# Antibody mutations at the interface with an anti-anti-sigma factor

The target was the anti-anti-sigma regulatory factor (antagonist of anti-sigma factor) from Desulfobacteraceae.

Target sequence: MVSKNQDKDGNLVMKIEGSLSAYDVGELKNRLLTGLTNYQGIVFDINGVTDCDTLGVQLLLSAKKTADKLNKTFHITGYSQSIQDAVTGVGLKAEDFLCFSKEA

Starting antibody Fv, with the heavy chain (HC) and light chain (LC) each numbered sequentially: VH: EVQLVQSGAEVKKPGSSVKVSCKASGGSIRHSEISWVRQAPGQGLEWMGAIIVVFDDTNYAQKFQGRVTITADESTSTAYMELSSLRSEDTAVYYCARRDLQGNRGTYWGQGTLVTVSS VL: NFMLTQPHSVSESPGKTVTISCTRSSGSVDDYSYQWYQQRPGSAPTTVIYEDNKRPSGVPDRFSGSIDSSSNSASLTISGLKTEDEADYYCQSEDTSTREAIFGGGTKLTVL

Computed backbone of the complex, before any changes:
Amino acid sequence: MVSKNQDKDGNLVMKIEGSLSAYDVGELKNRLLTGLTNYQGIVFDINGVTDCDTLGVQLLLSAKKTADKLNKTFHITGYSQSIQDAVTGVGLKAEDFLCFSKEA
Amino acid sequence: EVQLVQSGAEVKKPGSSVKVSCKASGGSIRHSEISWVRQAPGQGLEWMGAIIVVFDDTNYAQKFQGRVTITADESTSTAYMELSSLRSEDTAVYYCARRDLQGNRGTYWGQGTLVTVSS
Amino acid sequence: NFMLTQPHSVSESPGKTVTISCTRSSGSVDDYSYQWYQQRPGSAPTTVIYEDNKRPSGVPDRFSGSIDSSSNSASLTISGLKTEDEADYYCQSEDTSTREAIFGGGTKLTVL
């Protein structure tokens, strides 16, 4: 589930494959907290996500809020139709949700 | 300079509880992780749990789940660890340890608190 | 959880170099961060390496850390050994799925 790779900026690169749903949320939340507390930030690669529900969206929103409280990056990269559908299904715009930049 | 000053040594009876304090200097503990690690005589270091203060997020080692409570008071820059249902094998030096989550410079350790549980 | 295995003891002469290994039992060593703590007799631990190879302020550059993917281990290297380096050394990493800190069993360094 969690990738070994740290990028050049010191971010933990997390590649998620399969489901981003209620069943998996607890372990993933712990790994996101580990990433945000032990690295400069997180790059969350969603290319492999094939299933996502409302709790998965809530996890991603919570990770972004947590990163903001610690003044760290949380960057989503890649594309997943399942995440796109789940985000729009709760009334959010995918553009507001995806690809947070480290730019000043 | 960052310092962690812990409360003094304690002698306890089996079945009782102990609460060890850890006061930090050098700024707010709000964006800190405060960990508690113990060391029985002649043994290695054993992690008990930690708190991420800004989130009030506690995490406990499975071995201590149900017996340990870790708290923090931002206004006094003090963290606490309480261990209940004490047994003789809980005799150890208890350390607090702090790291800054916004700019890690390594872990800072308290001086340790000896807790002796006499049977 | 995983285990971190350290040699029980190592010894070396003043002025020489010693390397203390910390072998991870499962998962790739490259995926995690490693800390090293020094504990002199009767004293609290102090950090000598954090985040694999970084030194806290005040720790001399003769202390260095490294990762070896082929042996799945982290290592602490102390060059120019001094008698004051005689201590117990612990490696530590975090289990990212549970957020528990895992310590190695410790290595007693004797400087003869």

All structures and all effects on binding were computed, not measured.

## The CDR3 loops and the target helix from E27 to N38

The first step was HC R99Q, in CDR-H3. With this mutation, the target was predicted to be held more weakly. HC R99 had hydrogen bonded to the backbone of target T37 and to target N38, whereas the glutamine variant could not be placed reliably on the target. Glutamine can also donate hydrogen bonds, but it probably lacked the reach or charge that this site favored. The starting design remained the current lead.

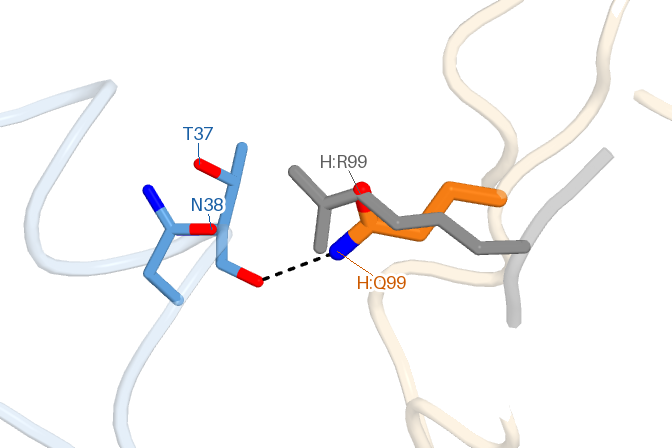
HC R99Q beside target T37 and N38, with the old side chain in gray, the new one in orange and target residues in blue. Each close-up shows one of several predicted models, with close polar atoms joined by dashes; only those that persist from model to model count as bonds in the text.

LC S97V, in CDR-L3, left predicted binding about unchanged. Serine and valine both rested against target E27 and made a backbone hydrogen bond to target N30. A main-chain bond needs no particular side chain, which may explain why the hydroxyl was dispensable. The current lead kept its serine.

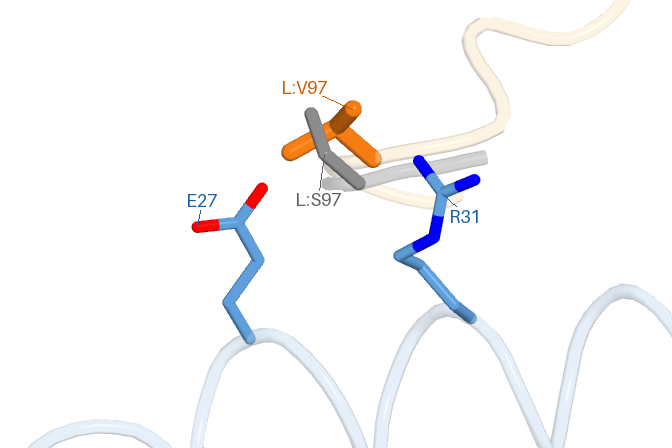
LC S97V with target E27 and R31.

The next step was LC S33L + LC T96D. Given this pair, computed binding rose, and the variant became the current lead. In CDR-L1, LC S33 had made no consistent contact, but the larger leucine reached target K4, N38 and Y39. In CDR-L3, the aspartate stayed against target T34 while losing the backbone hydrogen bond that threonine had made to it. HC R105 also came to lie against target N38 and Y39, near the like charge of target K72. The added leucine packing was a plausible source of the gain, but neither mutation was tested alone.

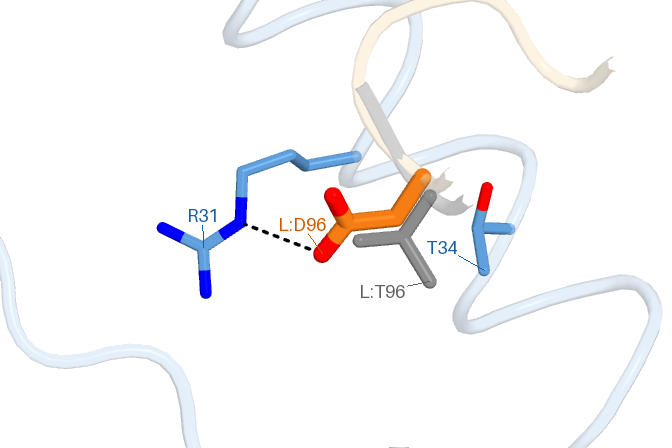
LC T96D with target R31 and T34.

When LC R99S was modeled, the complex was strongly destabilized. This CDR-L3 arginine had hydrogen bonded to target N30 and lain against both N30 and L33. With serine, no dependable binding arrangement emerged. Arginine offers a long aliphatic stem and a charged tip, and serine was presumably too short to replace either. The mutation was dropped.

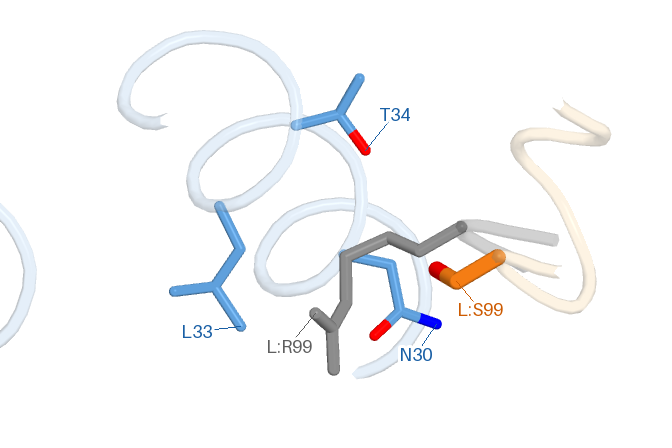
LC R99S with target N30, L33 and T34.

Had HC R99F been adopted, the target would have been held far more weakly, according to the prediction. The model found no trustworthy placement for this variant. Phenylalanine is large, but its ring cannot supply the hydrogen bonds that arginine had made to target T37 and N38. Together with the glutamine result, this suggested that neither bulk nor polarity alone was enough.

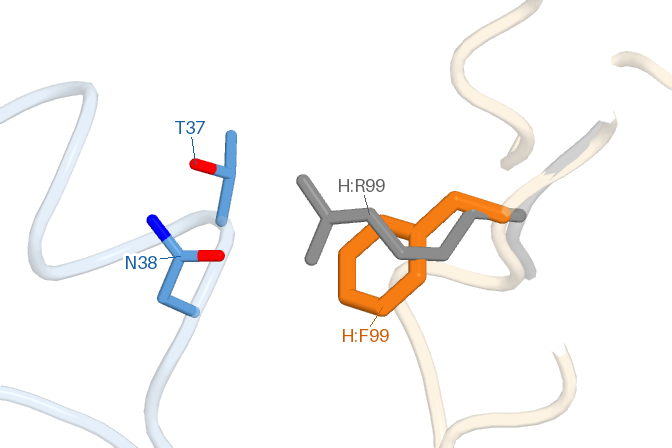
HC R99F with target T37 and N38.

HC R99T + LC R99F greatly weakened predicted binding. The pair removed the arginine bonded to target T37 and N38 along with the one at target N30 and L33, and the antibody's position became uncertain. The damage could not be divided between the mutations, although each position had already proved sensitive alone. The current lead kept both arginines.

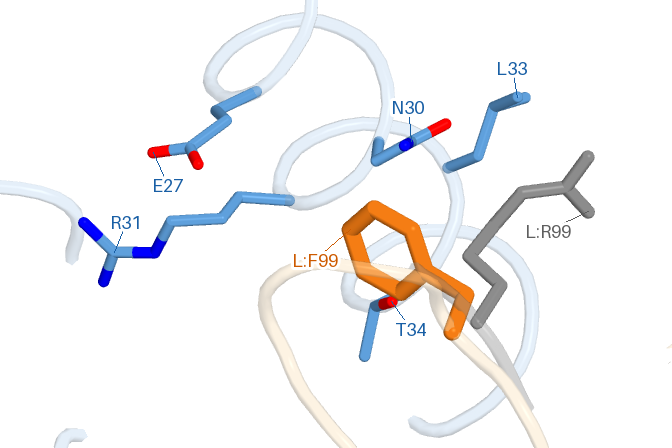
LC R99F with target E27, N30, R31, L33 and T34, the variant superimposed on the earlier design's pose.

## Arginines near target K72 and N30

Given HC R105L, in CDR-H3, predicted binding rose. The arginine had touched target N38 and Y39, but it had also held a positive charge close to target K72. Leucine made no lasting contact with the target at all. Elsewhere, LC E94 regained a hydrogen bond to target T34 seen in the starting design, LC D96 formed a backbone-to-backbone hydrogen bond with target R31, and LC L33 lost contact with target K4. Relief of charge repulsion, perhaps with better seating of CDR-L3, seemed to outweigh the lost packing. This variant became the current lead.

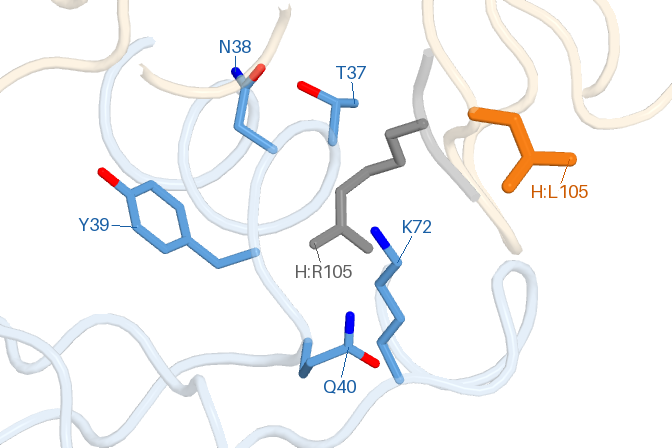
HC R105L with target T37, N38, Y39, Q40 and K72.

When LC R99M was modeled, the complex was greatly destabilized, and the mutation was set aside. In the current lead, LC R99 lay against target N30 and L33 without its earlier hydrogen bond, and methionine preserved that packing. LC L33 recovered its contact with target K4, while LC E94 lost its hydrogen bond to target T34. These modest changes did not fully explain so large a loss, but a long nonpolar side chain was apparently no substitute for arginine.

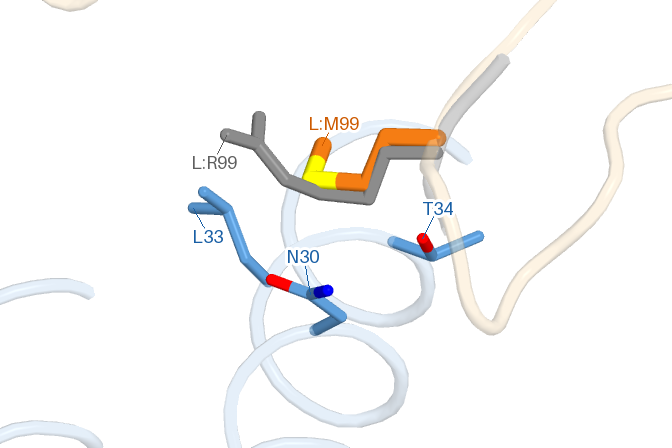
LC R99M with target N30, L33 and T34.

## CDR-H2 and the target surface around L33 and K69

With HC D57Q in place, the target was expected to be held more weakly. The aspartate had only grazed target L33, and glutamine similarly brushed target K29 and L33. The clearer changes lay elsewhere, as HC I52 lost its packing against target L33 and LC D96 lost its packing against target R31. The aspartate may therefore have helped indirectly, by positioning other residues, and it was retained.

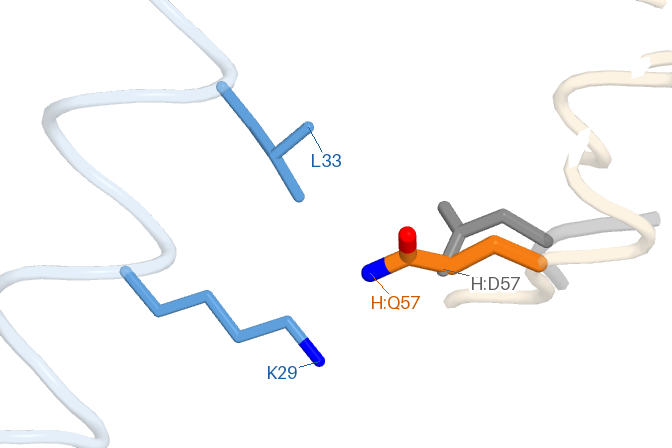
HC D57Q with target K29 and L33.

HC F55L strengthened predicted binding and was carried into the current lead. Phenylalanine had covered target T66, K69 and L70. Leucine kept the contacts with target T66 and K69, but neither it nor HC Q102 now packed against target L70. Lost contacts did not readily explain an improvement. One possibility was that a smaller, more flexible hydrophobic group fitted better against the threonine methyl and lysine stem on this helix.

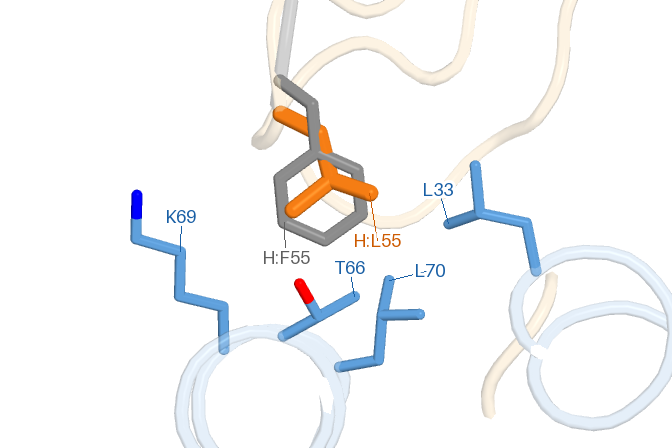
HC F55L with target L33, T66, K69 and L70.

## Contacts around target T34, T37 and T66

Given HC L101D + LC D96S, computed binding dropped sharply. HC L101 had rested on target T37 and made a backbone hydrogen bond to target K72, whereas aspartate only skimmed T37. LC D96 had packed against target R31 and T34 and bonded to the R31 backbone, whereas serine lay loosely beside target K4 and N5. The antibody had taken up a different binding arrangement. Putting a charge at a packing position could have caused this, but the serine might also have contributed. Neither mutation was kept.

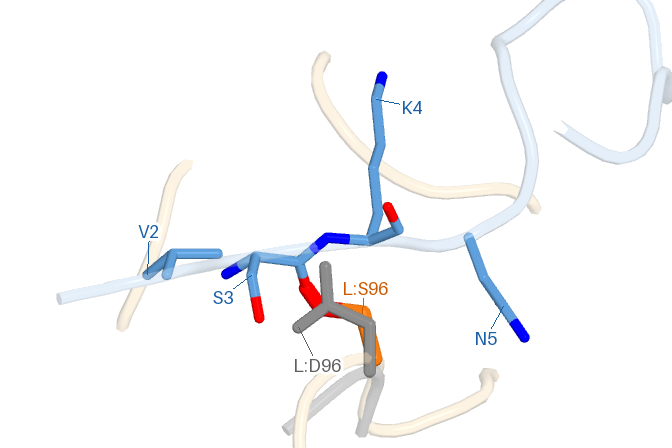
LC D96S with target V2, S3, K4 and N5, the old binder superimposed on the new pose.

When HC L55D was modeled, the complex was severely destabilized. Leucine had sat against target T66 and K69, but the antibody shifted and the aspartate met target T34 instead. LC E94 lost both its hydrogen bond and its packing with that threonine. An acid might have been expected to pair with target K69, yet no such pairing appeared. Both phenylalanine and leucine had occupied this patch, suggesting that it favored nonpolar contact over a carboxylate that is costly to strip of water. Leucine stayed.

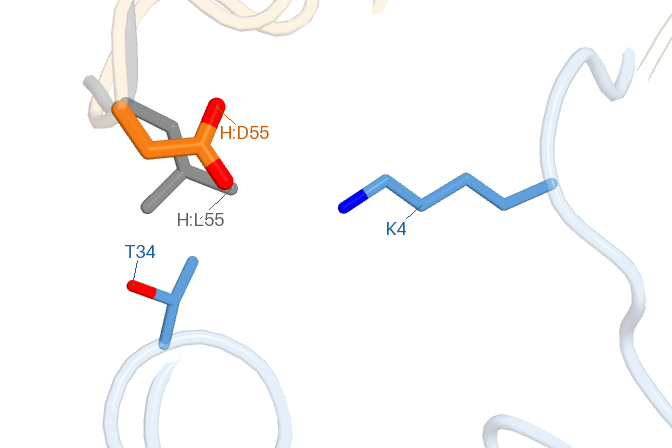
HC L55D with target K4 and T34, the old binder superimposed on the new pose.

## The target loops at N71 and K4, and the helix at N30

Had HC Q102L + LC T98H been adopted, the target would have been held more weakly in the model. HC Q102 had made only glancing contact with target L70, N71 and K72, and leucine settled against N71. LC T98 had scarcely reached target N30, while histidine packed against target N30 and R31 and hydrogen bonded to R31. HC H31 and HC L55 also gained contact with target L70. However, LC E94 lost its hydrogen bond to target T34, and LC D96 lost its packing against target R31 and T34. The new contacts seemed to be worth less than those lost, though neither mutation could be singled out.

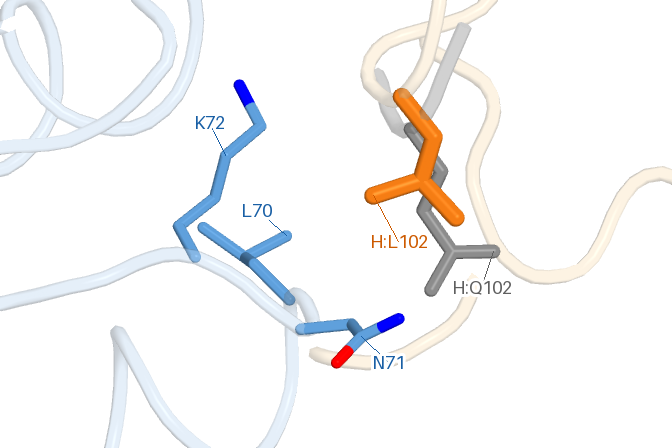
HC Q102L with target L70, N71 and K72.

LC D31K, in CDR-L1, left predicted binding essentially unchanged. Aspartate had lightly touched target N5 and Y39, and lysine touched target K4 just as lightly, while LC L33 lost its packing against target N38. Tolerance of a charge reversal suggested a peripheral position, probably open to solvent. The current lead was retained.

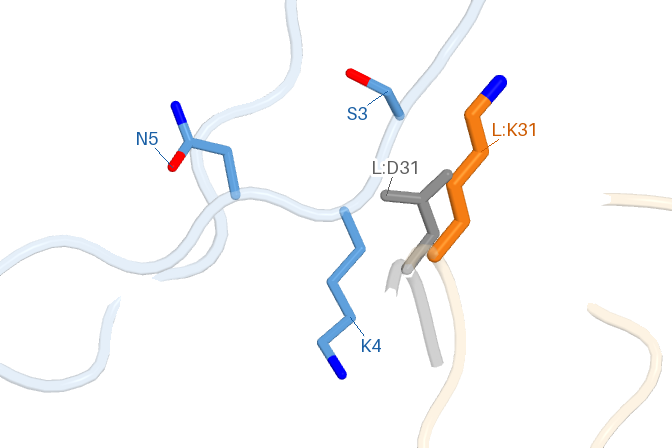
LC D31K with target S3, K4 and N5.

Given LC R99Q, predicted binding dropped, and the mutation was not kept. Glutamine still lay against target N30 and L33 but lacked the hydrogen bond to N30 that arginine made in the current lead. LC L33 gained contact with target K4, and LC E94 lost its hydrogen bond and packing with target T34. As with methionine, local packing survived while a neighboring interaction failed, suggesting that arginine helped seat CDR-L3 as a whole.

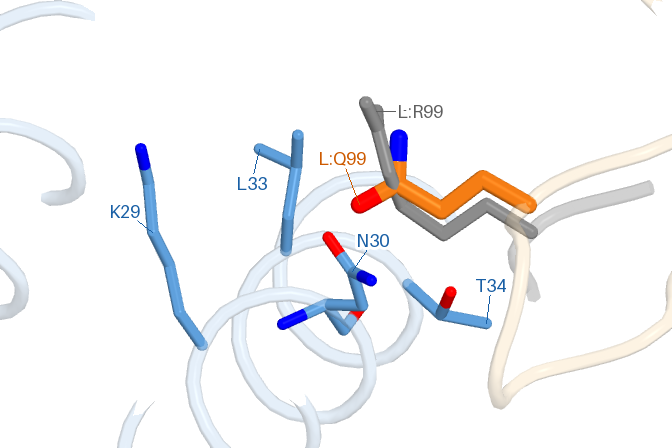
LC R99Q with target K29, N30, L33 and T34.

## The whole interface

The best design of the series carried HC F55L + HC R105L + LC S33L + LC T96D. Its predicted binding was far better than that of the starting design, and its interface was modeled with moderate confidence.

Final sequence: VH: EVQLVQSGAEVKKPGSSVKVSCKASGGSIRHSEISWVRQAPGQGLEWMGAIIVVLDDTNYAQKFQGRVTITADESTSTAYMELSSLRSEDTAVYYCARRDLQGNLGTYWGQGTLVTVSS VL: NFMLTQPHSVSESPGKTVTISCTRSSGSVDDYLYQWYQQRPGSAPTTVIYEDNKRPSGVPDRFSGSIDSSSNSASLTISGLKTEDEADYYCQSEDDSTREAIFGGGTKLTVL

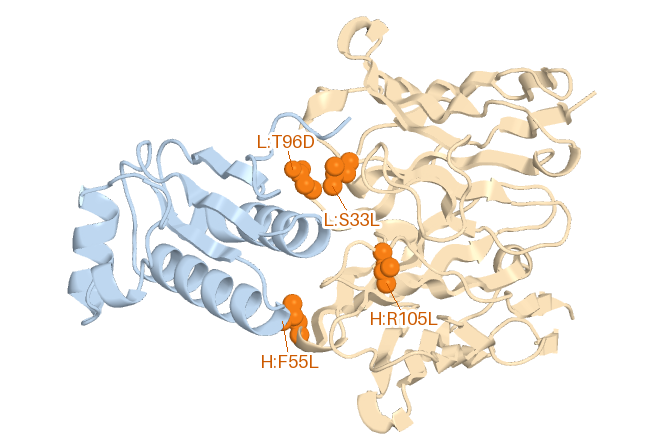
The whole final complex, with the target in pale blue, the binder in pale orange and the side chains that differ from the start as orange spheres.

The predictions favored a binder anchored along the target helix from E27 to N38. Arginine was preferred over every alternative tried at HC 99, where it bonded to target T37 and N38, and at LC 99, where it engaged target N30 and L33. LC E94 hydrogen bonded to target T34 and N38. It was never mutated, but several variants with weaker predicted binding lost its bond to T34. LC D96 and LC S97 added backbone hydrogen bonds, and LC 97 accepted valine as well as serine.

Around this polar core, the predictions favored leucine at HC 55, against target T66 and K69. Leucine also served at LC 33, against target N38 and Y39, and at HC 101, against target T37, although those positions were changed only in pairs. HC H31 and HC N104 supplied untested hydrogen bonds to the target K69 backbone and target Q40, respectively. At HC 105, an uncharged leucine was preferred even without a steady contact.

The models argued against replacing either anchoring arginine, placing a positive charge near target K72, putting an acid on the target T66 and K69 patch, exchanging HC D57 for glutamine, and gaining peripheral contacts at the expense of those around target T34.